# A minibinder against an RxLR effector protein

The target, an RxLR effector protein from Flavobacteriaceae: METSTTPIVTMATSEQKRLIAIHTPNKDTKEEWVQWATADEKRTSTNDLTFDQANRILKQLGLKEHVKDLWSKFDKKNAQHMSILAILRTAQWTKKVNGKEVADLDVLDHFLKTKSPVKKPLKKMNYEETSKVIHSLNQSVKWIFSK

The starting minibinder, 74 residues long: NDDEEYLDDEEMLRIMSKQLPRMINSLIQLREASIAAGGDPGVMSREEQIALDAIQNVATFLIMAAIEKARQQQ

Backbone model:
């Protein structure tokens, strides 16, 4: 019987990794930062960092935290965007932020960059493009719950 | 000062309750326009089906939220 899958998380960008490498004096120090950020002494590569972990290192190095390039950023005045959030919440594709359960925009971001019939940010989609995404998400939810 | 990155259920409920009547009115207008343009009254156009899908997703969330609130007031 299959176990639950690990949630999708955004990994560190090439630019975050580059800045960490440039602003650490040597390999040993860089590896210690990675171990600190991941809380795992076995993880020493910046390729093991999530986006948020890389930002924690950047902050400690006195550098500006980076903003995620999330295609799932939405406009709450756009009814189609709110329909997408409703799908995520109903499917229980959620995470906790500040103790509150919210739709998981990292899951949506991953979908938009991989499986979506329209591969661009939500805020750059027109009505017809967004409609294709809604349809695709609804089909994915139906398929998962039909098993 | 943009607090819109994430929405919890309370905020979604508030926003979607305002949006649903507008979405329904938009569907009615699309149906009237489709029929006026020569569409078959017995068949929903692609645009109407798209609007209905979005309405169904929002309505589903609102119903689930109402059921959860009723259970908490037990």
């Amino acid at each position: 019987m299959e176990t639950s899958t690990t949630p999708i998380v955004t990994m560190a960008t090439s630019e975050q990794k580059r800045l960490i490498a440039i602003h650490t004096p040597n390999k040993d120090t860089k590896e210690e930062w990675v171990q600190w950020a991941t809380a795992d002494e076995k993880r020493t590569s910046t390729n093991d960092l999530t986006f948020d972990q890389a930002n924690r290192i950047l902050k400690q190095l006195g550098l500006k935290e980076h903003v995620k390039d999330l295609w799932s950023k939405f406009d709450k005045k756009n009814a189609q965007h709110m329909s997408i959030l409703a799908i995520l919440r109903t499917a229980q594709w959620t995470k906790k932020v500040n103790g509150k359960e919210v739709a998981d925009l990292d899951v949506l971001d991953h979908f938009l960059k991989t499986k979506s019939p329209v591969k661009k940010p939500l805020k750059k989609m027109n009505y017809e493009e967004t409609s294709k995404v809604i349809h695709s998400l609804n089909q994915s939810v139906k398929w998962i719950f039909s098993k | 000062n943009d607090d819109e990155e994430y929405l919890d259920d309370e905020e979604m409920l508030r926003i979607m309750s305002k949006q649903l009547p507008r979405m329904i009115n938009s569907l009615i207008q699309l149906r009237e326009a489709s029929i006026a343009a020569g569409g078959d009254p017995g068949v929903m156009s692609r645009e109407e089906q798209i609007a209905l899908d979005a309405i169904q997703n929002v309505a589903t969330f609102l119903i689930m939220a109402a059921i959860e609130k009723a259970r908490q007031q037990q």

The site centers on the target helix carrying Ala79, Met82, Ser83, Leu85, Ala86 and Arg89, which both binder helices contact. The binder's N-terminal loop reaches target Phe74 and the strand residues Lys95, Val97 and Val102, while its second helix also meets the target's helical stretch from Tyr127 to Asn138.

All structures and outcomes here come from computation, and none from measurement. Each variant is made from, and compared with, the best design so far, called the baseline.

## The N-terminal loop and its helical neighbors

L7F replaces a binder leucine that rests against target Phe74 and Met82. Predicted binding is far weaker. The variant cannot be placed reliably on the target, but one plausible reading is that an aromatic ring is too bulky here.

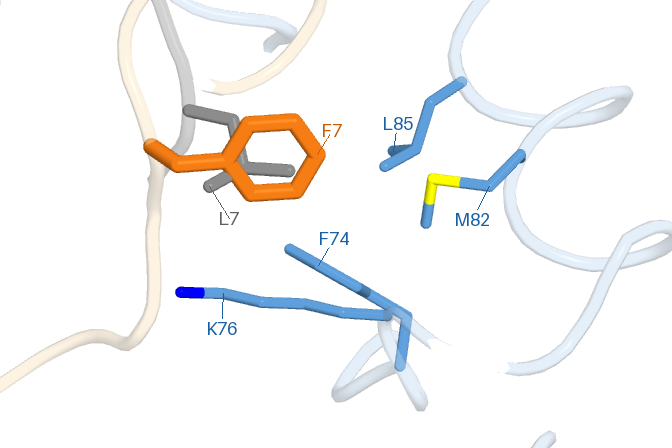
L7F, with the old side chain in gray, the new one in orange, and target Phe74, Lys76, Met82 and Leu85 in blue. Throughout, dashed lines are the polar contacts of just the one model drawn; the description keeps to bonds found in a majority of the models.

Y6E/M16A alters binder Tyr6, which hydrogen-bonds to target Lys95 and lies against Val97, Val102 and Leu105, and binder Met16, which touches target Met82 and Ala86. The variant underperforms badly in silico. No dependable complex emerges. Both mutations strip away nonpolar surface, and either could be responsible.

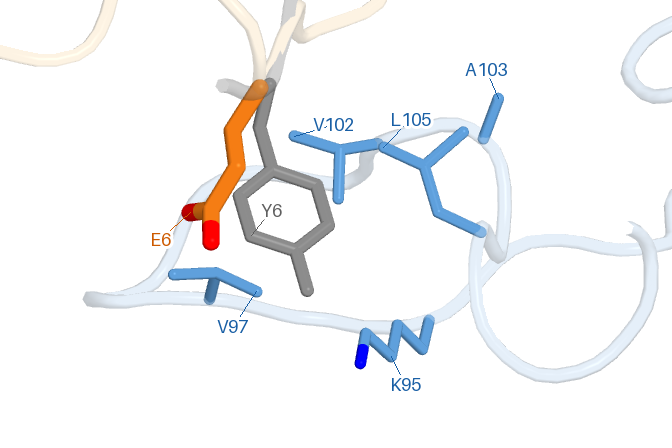
Y6E beside target Lys95, Val97, Val102 and Leu105.

D9K/R46D reverses the binder's charges at Asp9 and Arg46, which form salt bridges with target Arg89 and Glu128, respectively. The predicted effect is negative. The binding geometry is uncertain, though repulsion between like charges at either site would make sense.

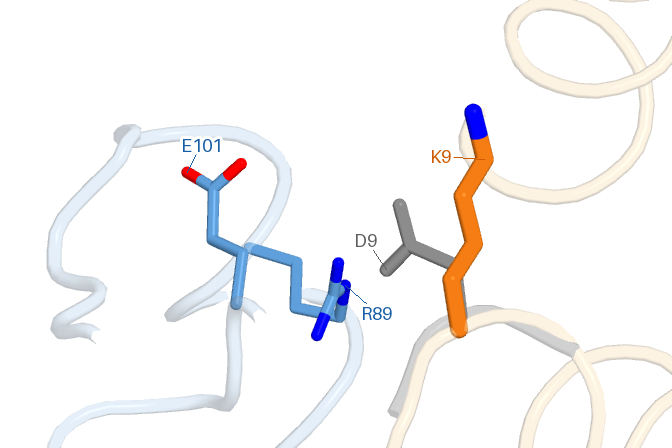
D9K near target Arg89 and Glu101.

E5D/D9A shortens binder Glu5, which only grazes target Phe74 and Leu105, and removes the carboxylate paired with target Arg89. This variant is less likely to bind, by the model. Asp5 stays peripheral and Ala9 hardly reaches Arg89. The lost salt bridge probably outweighs a new contact between binder Leu7 and target Lys76.

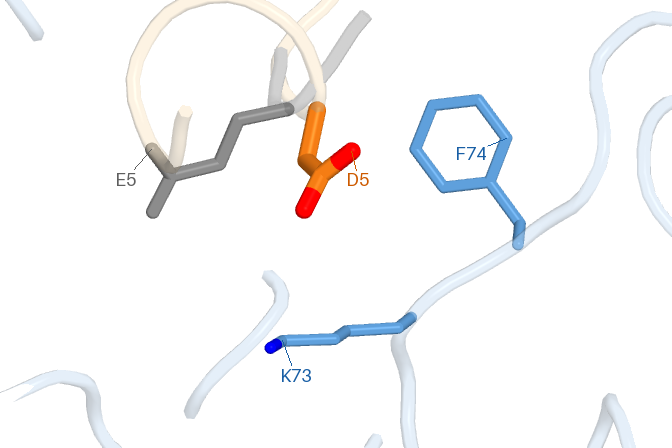
E5D alongside target Lys73 and Phe74.

D8N/D9P neutralizes binder Asp8 and Asp9, the partners of target Lys100 and Arg89. The pair is computed to be unfavorable. Asn8 scarcely meets Lys100, and Pro9 leans on target Lys100 and Val102. Salt bridges appear elsewhere, but contacts with target Ala79 and Leu105 vanish. Loss of Asp9 is again a suspect, although it is never changed alone.

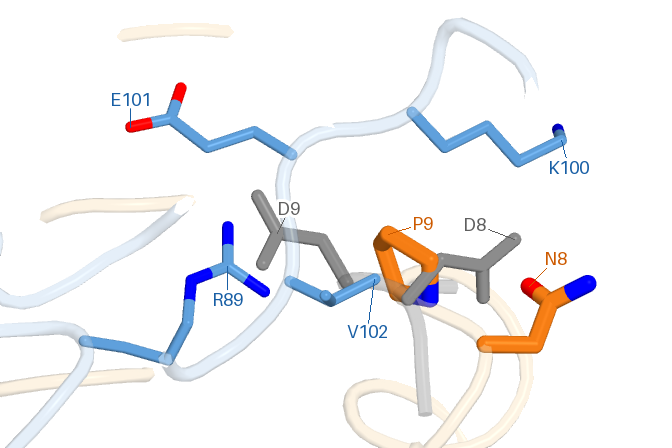
D8N/D9P with target Arg89, Lys100, Glu101 and Val102.

M12Q/F61W changes binder Met12, which touches target Leu85, and binder Phe61, which covers target Ala86 and Arg89. The predicted effect is strongly negative. Without a trustworthy structure, we cannot separate the cost of a polar amide beside leucine from that of a larger ring.

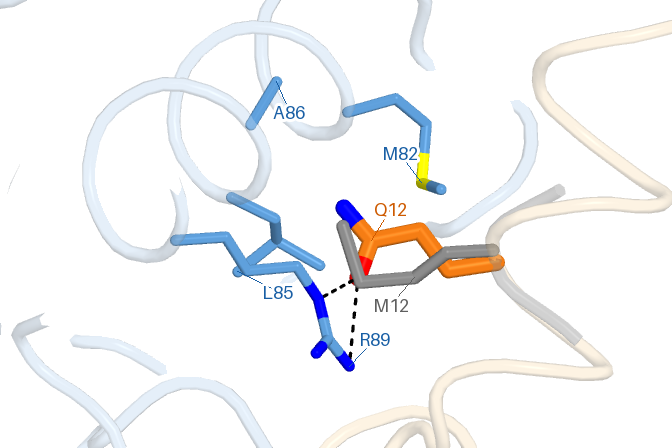
M12Q facing target Met82, Leu85, Ala86 and Arg89.

L7F/R46L exchanges the binder leucine next to target Phe74 and Met82, along with the arginine paired with target Glu128. By the model, binding is much less likely. The complex is poorly defined, and since L7F alone has a similar effect, this says little about Arg46.

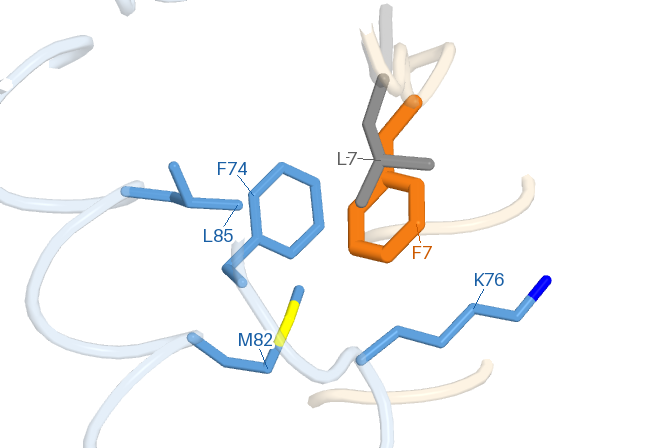
L7F among target Phe74, Lys76, Met82 and Leu85.

M12L swaps the binder methionine against target Leu85 for another hydrophobic residue. It is computed to be highly unfavorable. No reliable arrangement is found, which suggests that the position needs methionine's flexible, unbranched shape as well as its nonpolar character. The starting design remains the baseline.

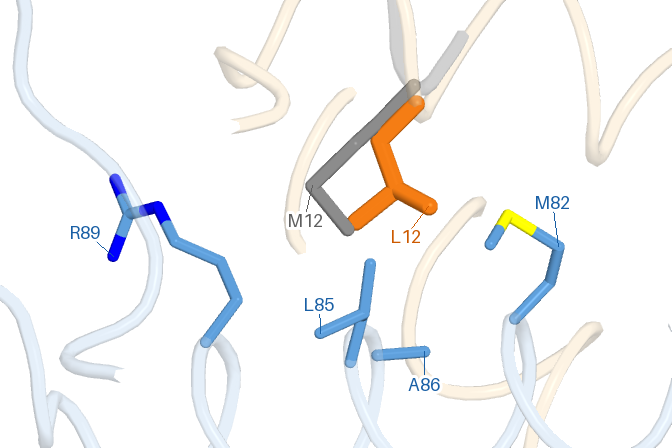
M12L opposite target Met82, Leu85, Ala86 and Arg89.

## Where helices meet helices

D53E lengthens an acid in the binder's second helix that only brushes target Asn138. The variant outperforms in silico and becomes the baseline. Glu53 lies against target Ile134 and His135 and hydrogen-bonds to His135 and Asn138. The extra methylene apparently brings the carboxylate within reach of these donors.

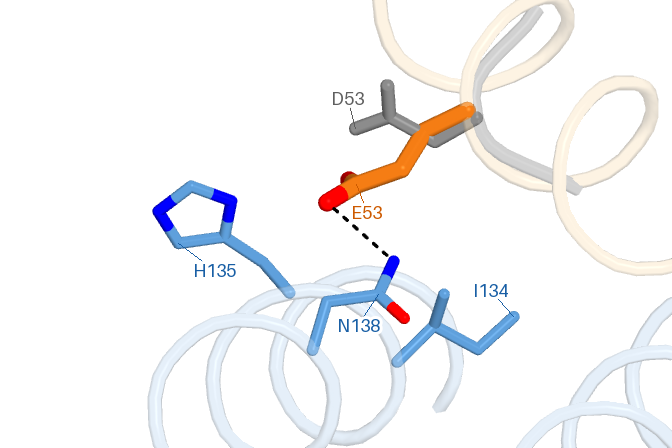
D53E beside target Ile134, His135 and Asn138.

Q19N/M64Y shortens binder Gln19, which hydrogen-bonds to the backbone of target Lys76 and touches Ala79 and Met82, and replaces binder Met64, next to target Thr90. Predicted binding is weaker. Tyr64 still meets Thr90, whereas Asn19 loses the backbone bond. Binder Met23 also leaves Ala79, and binder Asn57 loses its bond to target Ser83. Insufficient reach at position 19 is plausible, though Tyr64 may contribute.

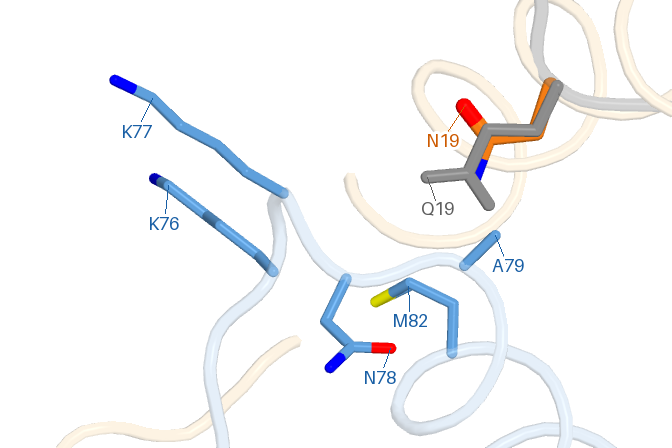
Q19N near target Lys76, Ala79 and Met82.

E53R puts a positive charge in place of the binder glutamate bonded to target His135 and Asn138. The mutation is computed to be very unfavorable. Arg53 merely skims target Ile134 and Asn138, and a salt bridge from binder Glu5 to target Lys76 also disappears. This site seems to want a hydrogen-bond acceptor, which arginine's side chain lacks.

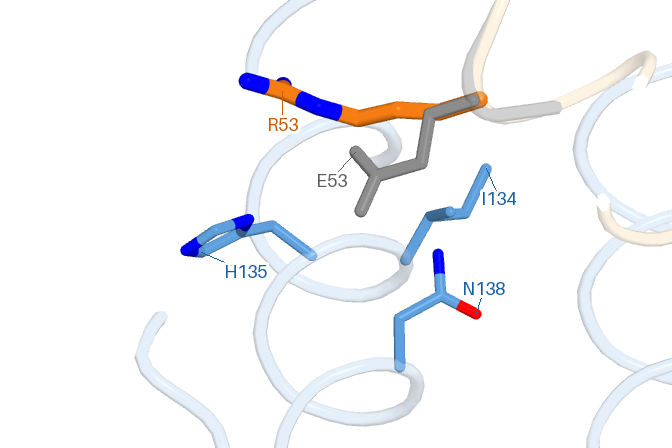
E53R with target Ile134, His135 and Asn138.

L13V/N25Q changes residues in the binder's first helix that have no persistent contact with the target. The predicted effect is positive, and both mutations carry forward. Neither new side chain engages the target steadily, so the contacts do not explain the gain.

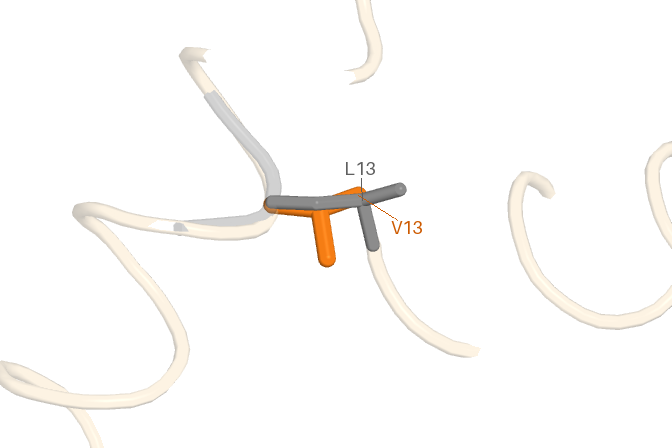
L13V, with no target residue near enough to be drawn.

M16W enlarges the binder residue lying against target Met82 and Ala86. Predicted binding is much weaker. No convincing complex forms, perhaps because a rigid indole cannot fit so close to the target helix.

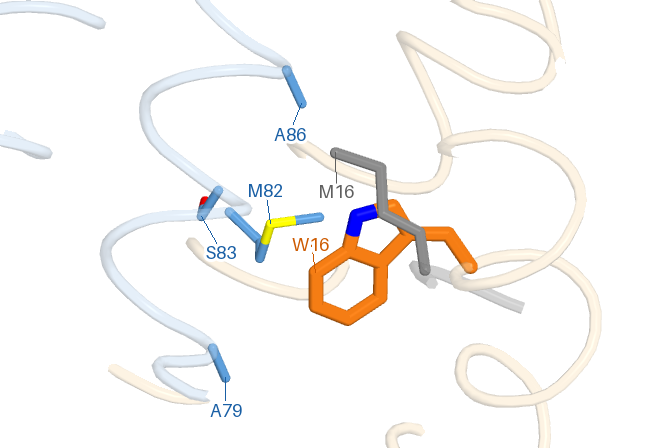
M16W facing target Ala79, Met82, Ser83 and Ala86.

M12E/E53D puts an acid at the binder position touching target Leu85 and shortens the glutamate that reaches target Ile134, His135 and Asn138. The variant underperforms by a wide margin in silico. Its placement is unresolved, but both mutations may hurt: one brings charge to a nonpolar patch, and the other undoes an earlier gain.

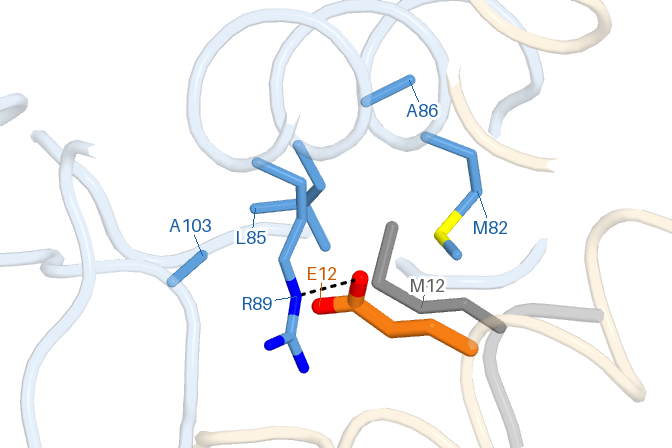
M12E near target Met82, Leu85, Ala86 and Arg89.

## The flanks of the interface

E4W/I50M replaces binder Glu4, which has no lasting target contact, and binder Ile50, which touches target Tyr127 and Ser131. The variant is more likely to bind, by the model, and becomes the baseline. Trp4 rests against target Lys73, while Met50 retains only Ser131. An indole along a lysine chain could add useful packing, but neither mutation is tested alone.

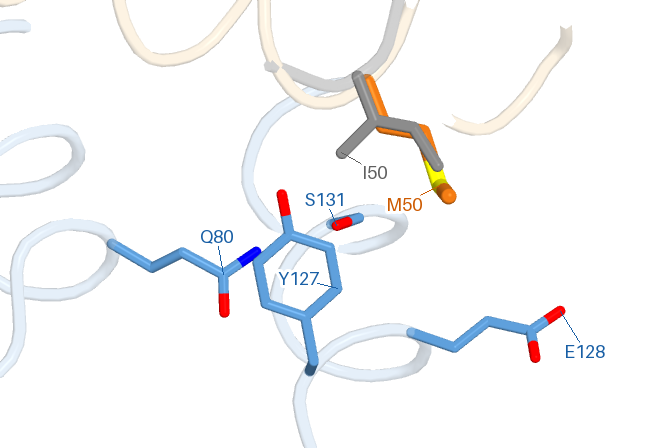
I50M beside target Gln80, Tyr127, Glu128 and Ser131.

L7I moves the branch point of the binder side chain at target Phe74 and Met82. Predicted binding is about the same, so Leu7 stays. Ile7 keeps those contacts and adds target Leu85, while binder Glu11 pairs with target Lys76. Set beside L7F, this suggests a preference for aliphatic residues of leucine's size.

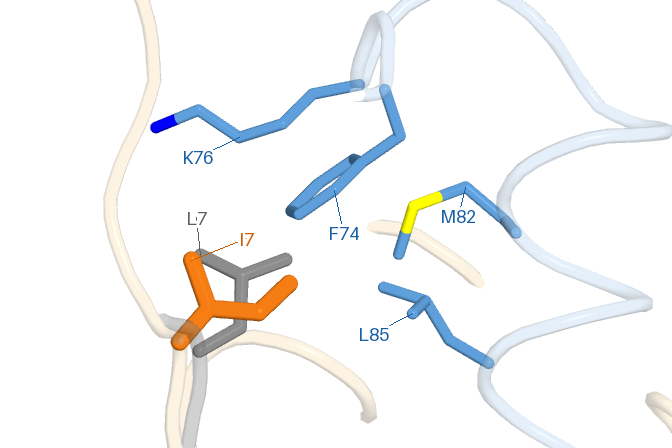
L7I among target Phe74, Lys76, Met82 and Leu85.

E53F substitutes an aromatic ring for the binder carboxylate bonded to target His135 and Asn138. The variant underperforms in silico. Phe53 makes only glancing contact with them and cannot reproduce the hydrogen bonds, which probably accounts for the loss.

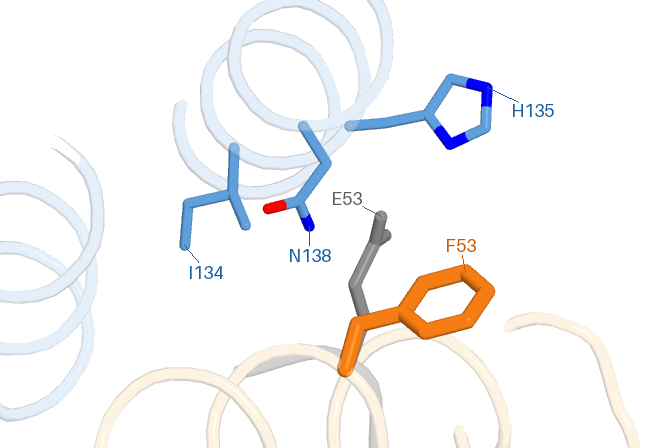
E53F opposite target Ile134, His135 and Asn138.

M50R introduces a charge where the binder touches target Ser131. The predicted effect is roughly neutral, and Met50 is retained. Arg50 keeps that contact and hydrogen-bonds to target His135, but binder Tyr6 loses target Lys95 and Leu105. The gain and the losses may cancel.

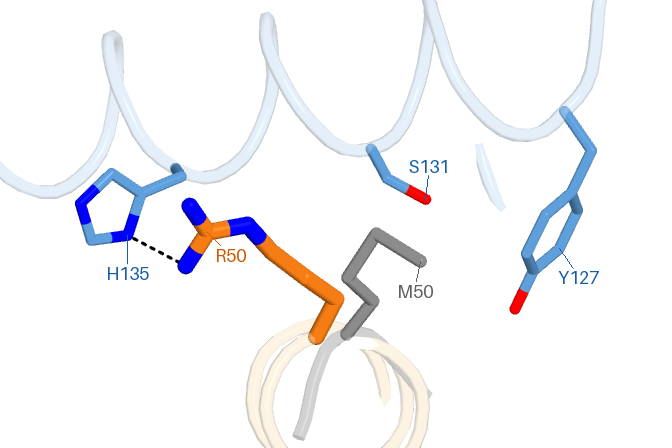
M50R with target Tyr127, Ser131 and His135.

D8Q removes the binder charge that forms a salt bridge with target Lys100. The variant is about level with the baseline in silico and is not adopted. Gln8 still lies against Lys100, and binder Leu7 picks up target Lys76, so this salt bridge appears dispensable.

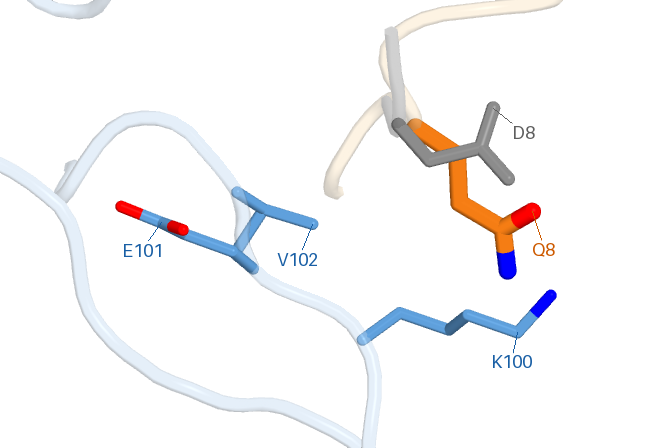
D8Q near target Lys100, Glu101 and Val102.

## The interface as a whole

The best design carries E4W/L13V/N25Q/I50M/D53E, and its predicted binding is far stronger than the starting design's, with a confidently modelled interface.

Its sequence: NDDWEYLDDEEMVRIMSKQLPRMIQSLIQLREASIAAGGDPGVMSREEQMALEAIQNVATFLIMAAIEKARQQQ

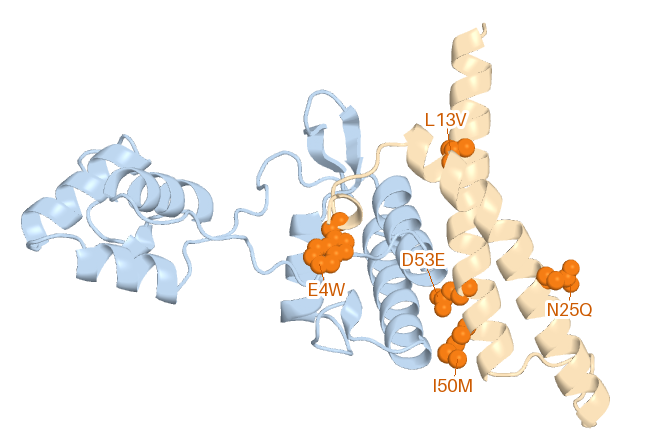
The final complex, with the target in pale blue, the binder in pale orange, and side chains that differ from the start as orange spheres.

The predictions favor a closely fitted nonpolar core over target Phe74, Met82, Leu85 and Ala86: leucine or isoleucine at binder position 7, and methionine at 12 and 16. They also favor glutamate at binder position 53, apparently for its ability to reach target His135 and Asn138 and accept their hydrogen bonds.

Combined mutations give less direct support for keeping binder Tyr6 against the target's strands, an acid at position 9 for target Arg89, and Gln19 for the backbone of target Lys76. Binder positions 8 and 50 look more tolerant, and the added mutations at 4, 13, 25 and 50 are supported only in their pairs.

By the model, a binder should avoid bulky aromatics at 7 and 16, leucine and probably polar residues at 12, and a short acid, a positive charge or a nonpolar ring at 53.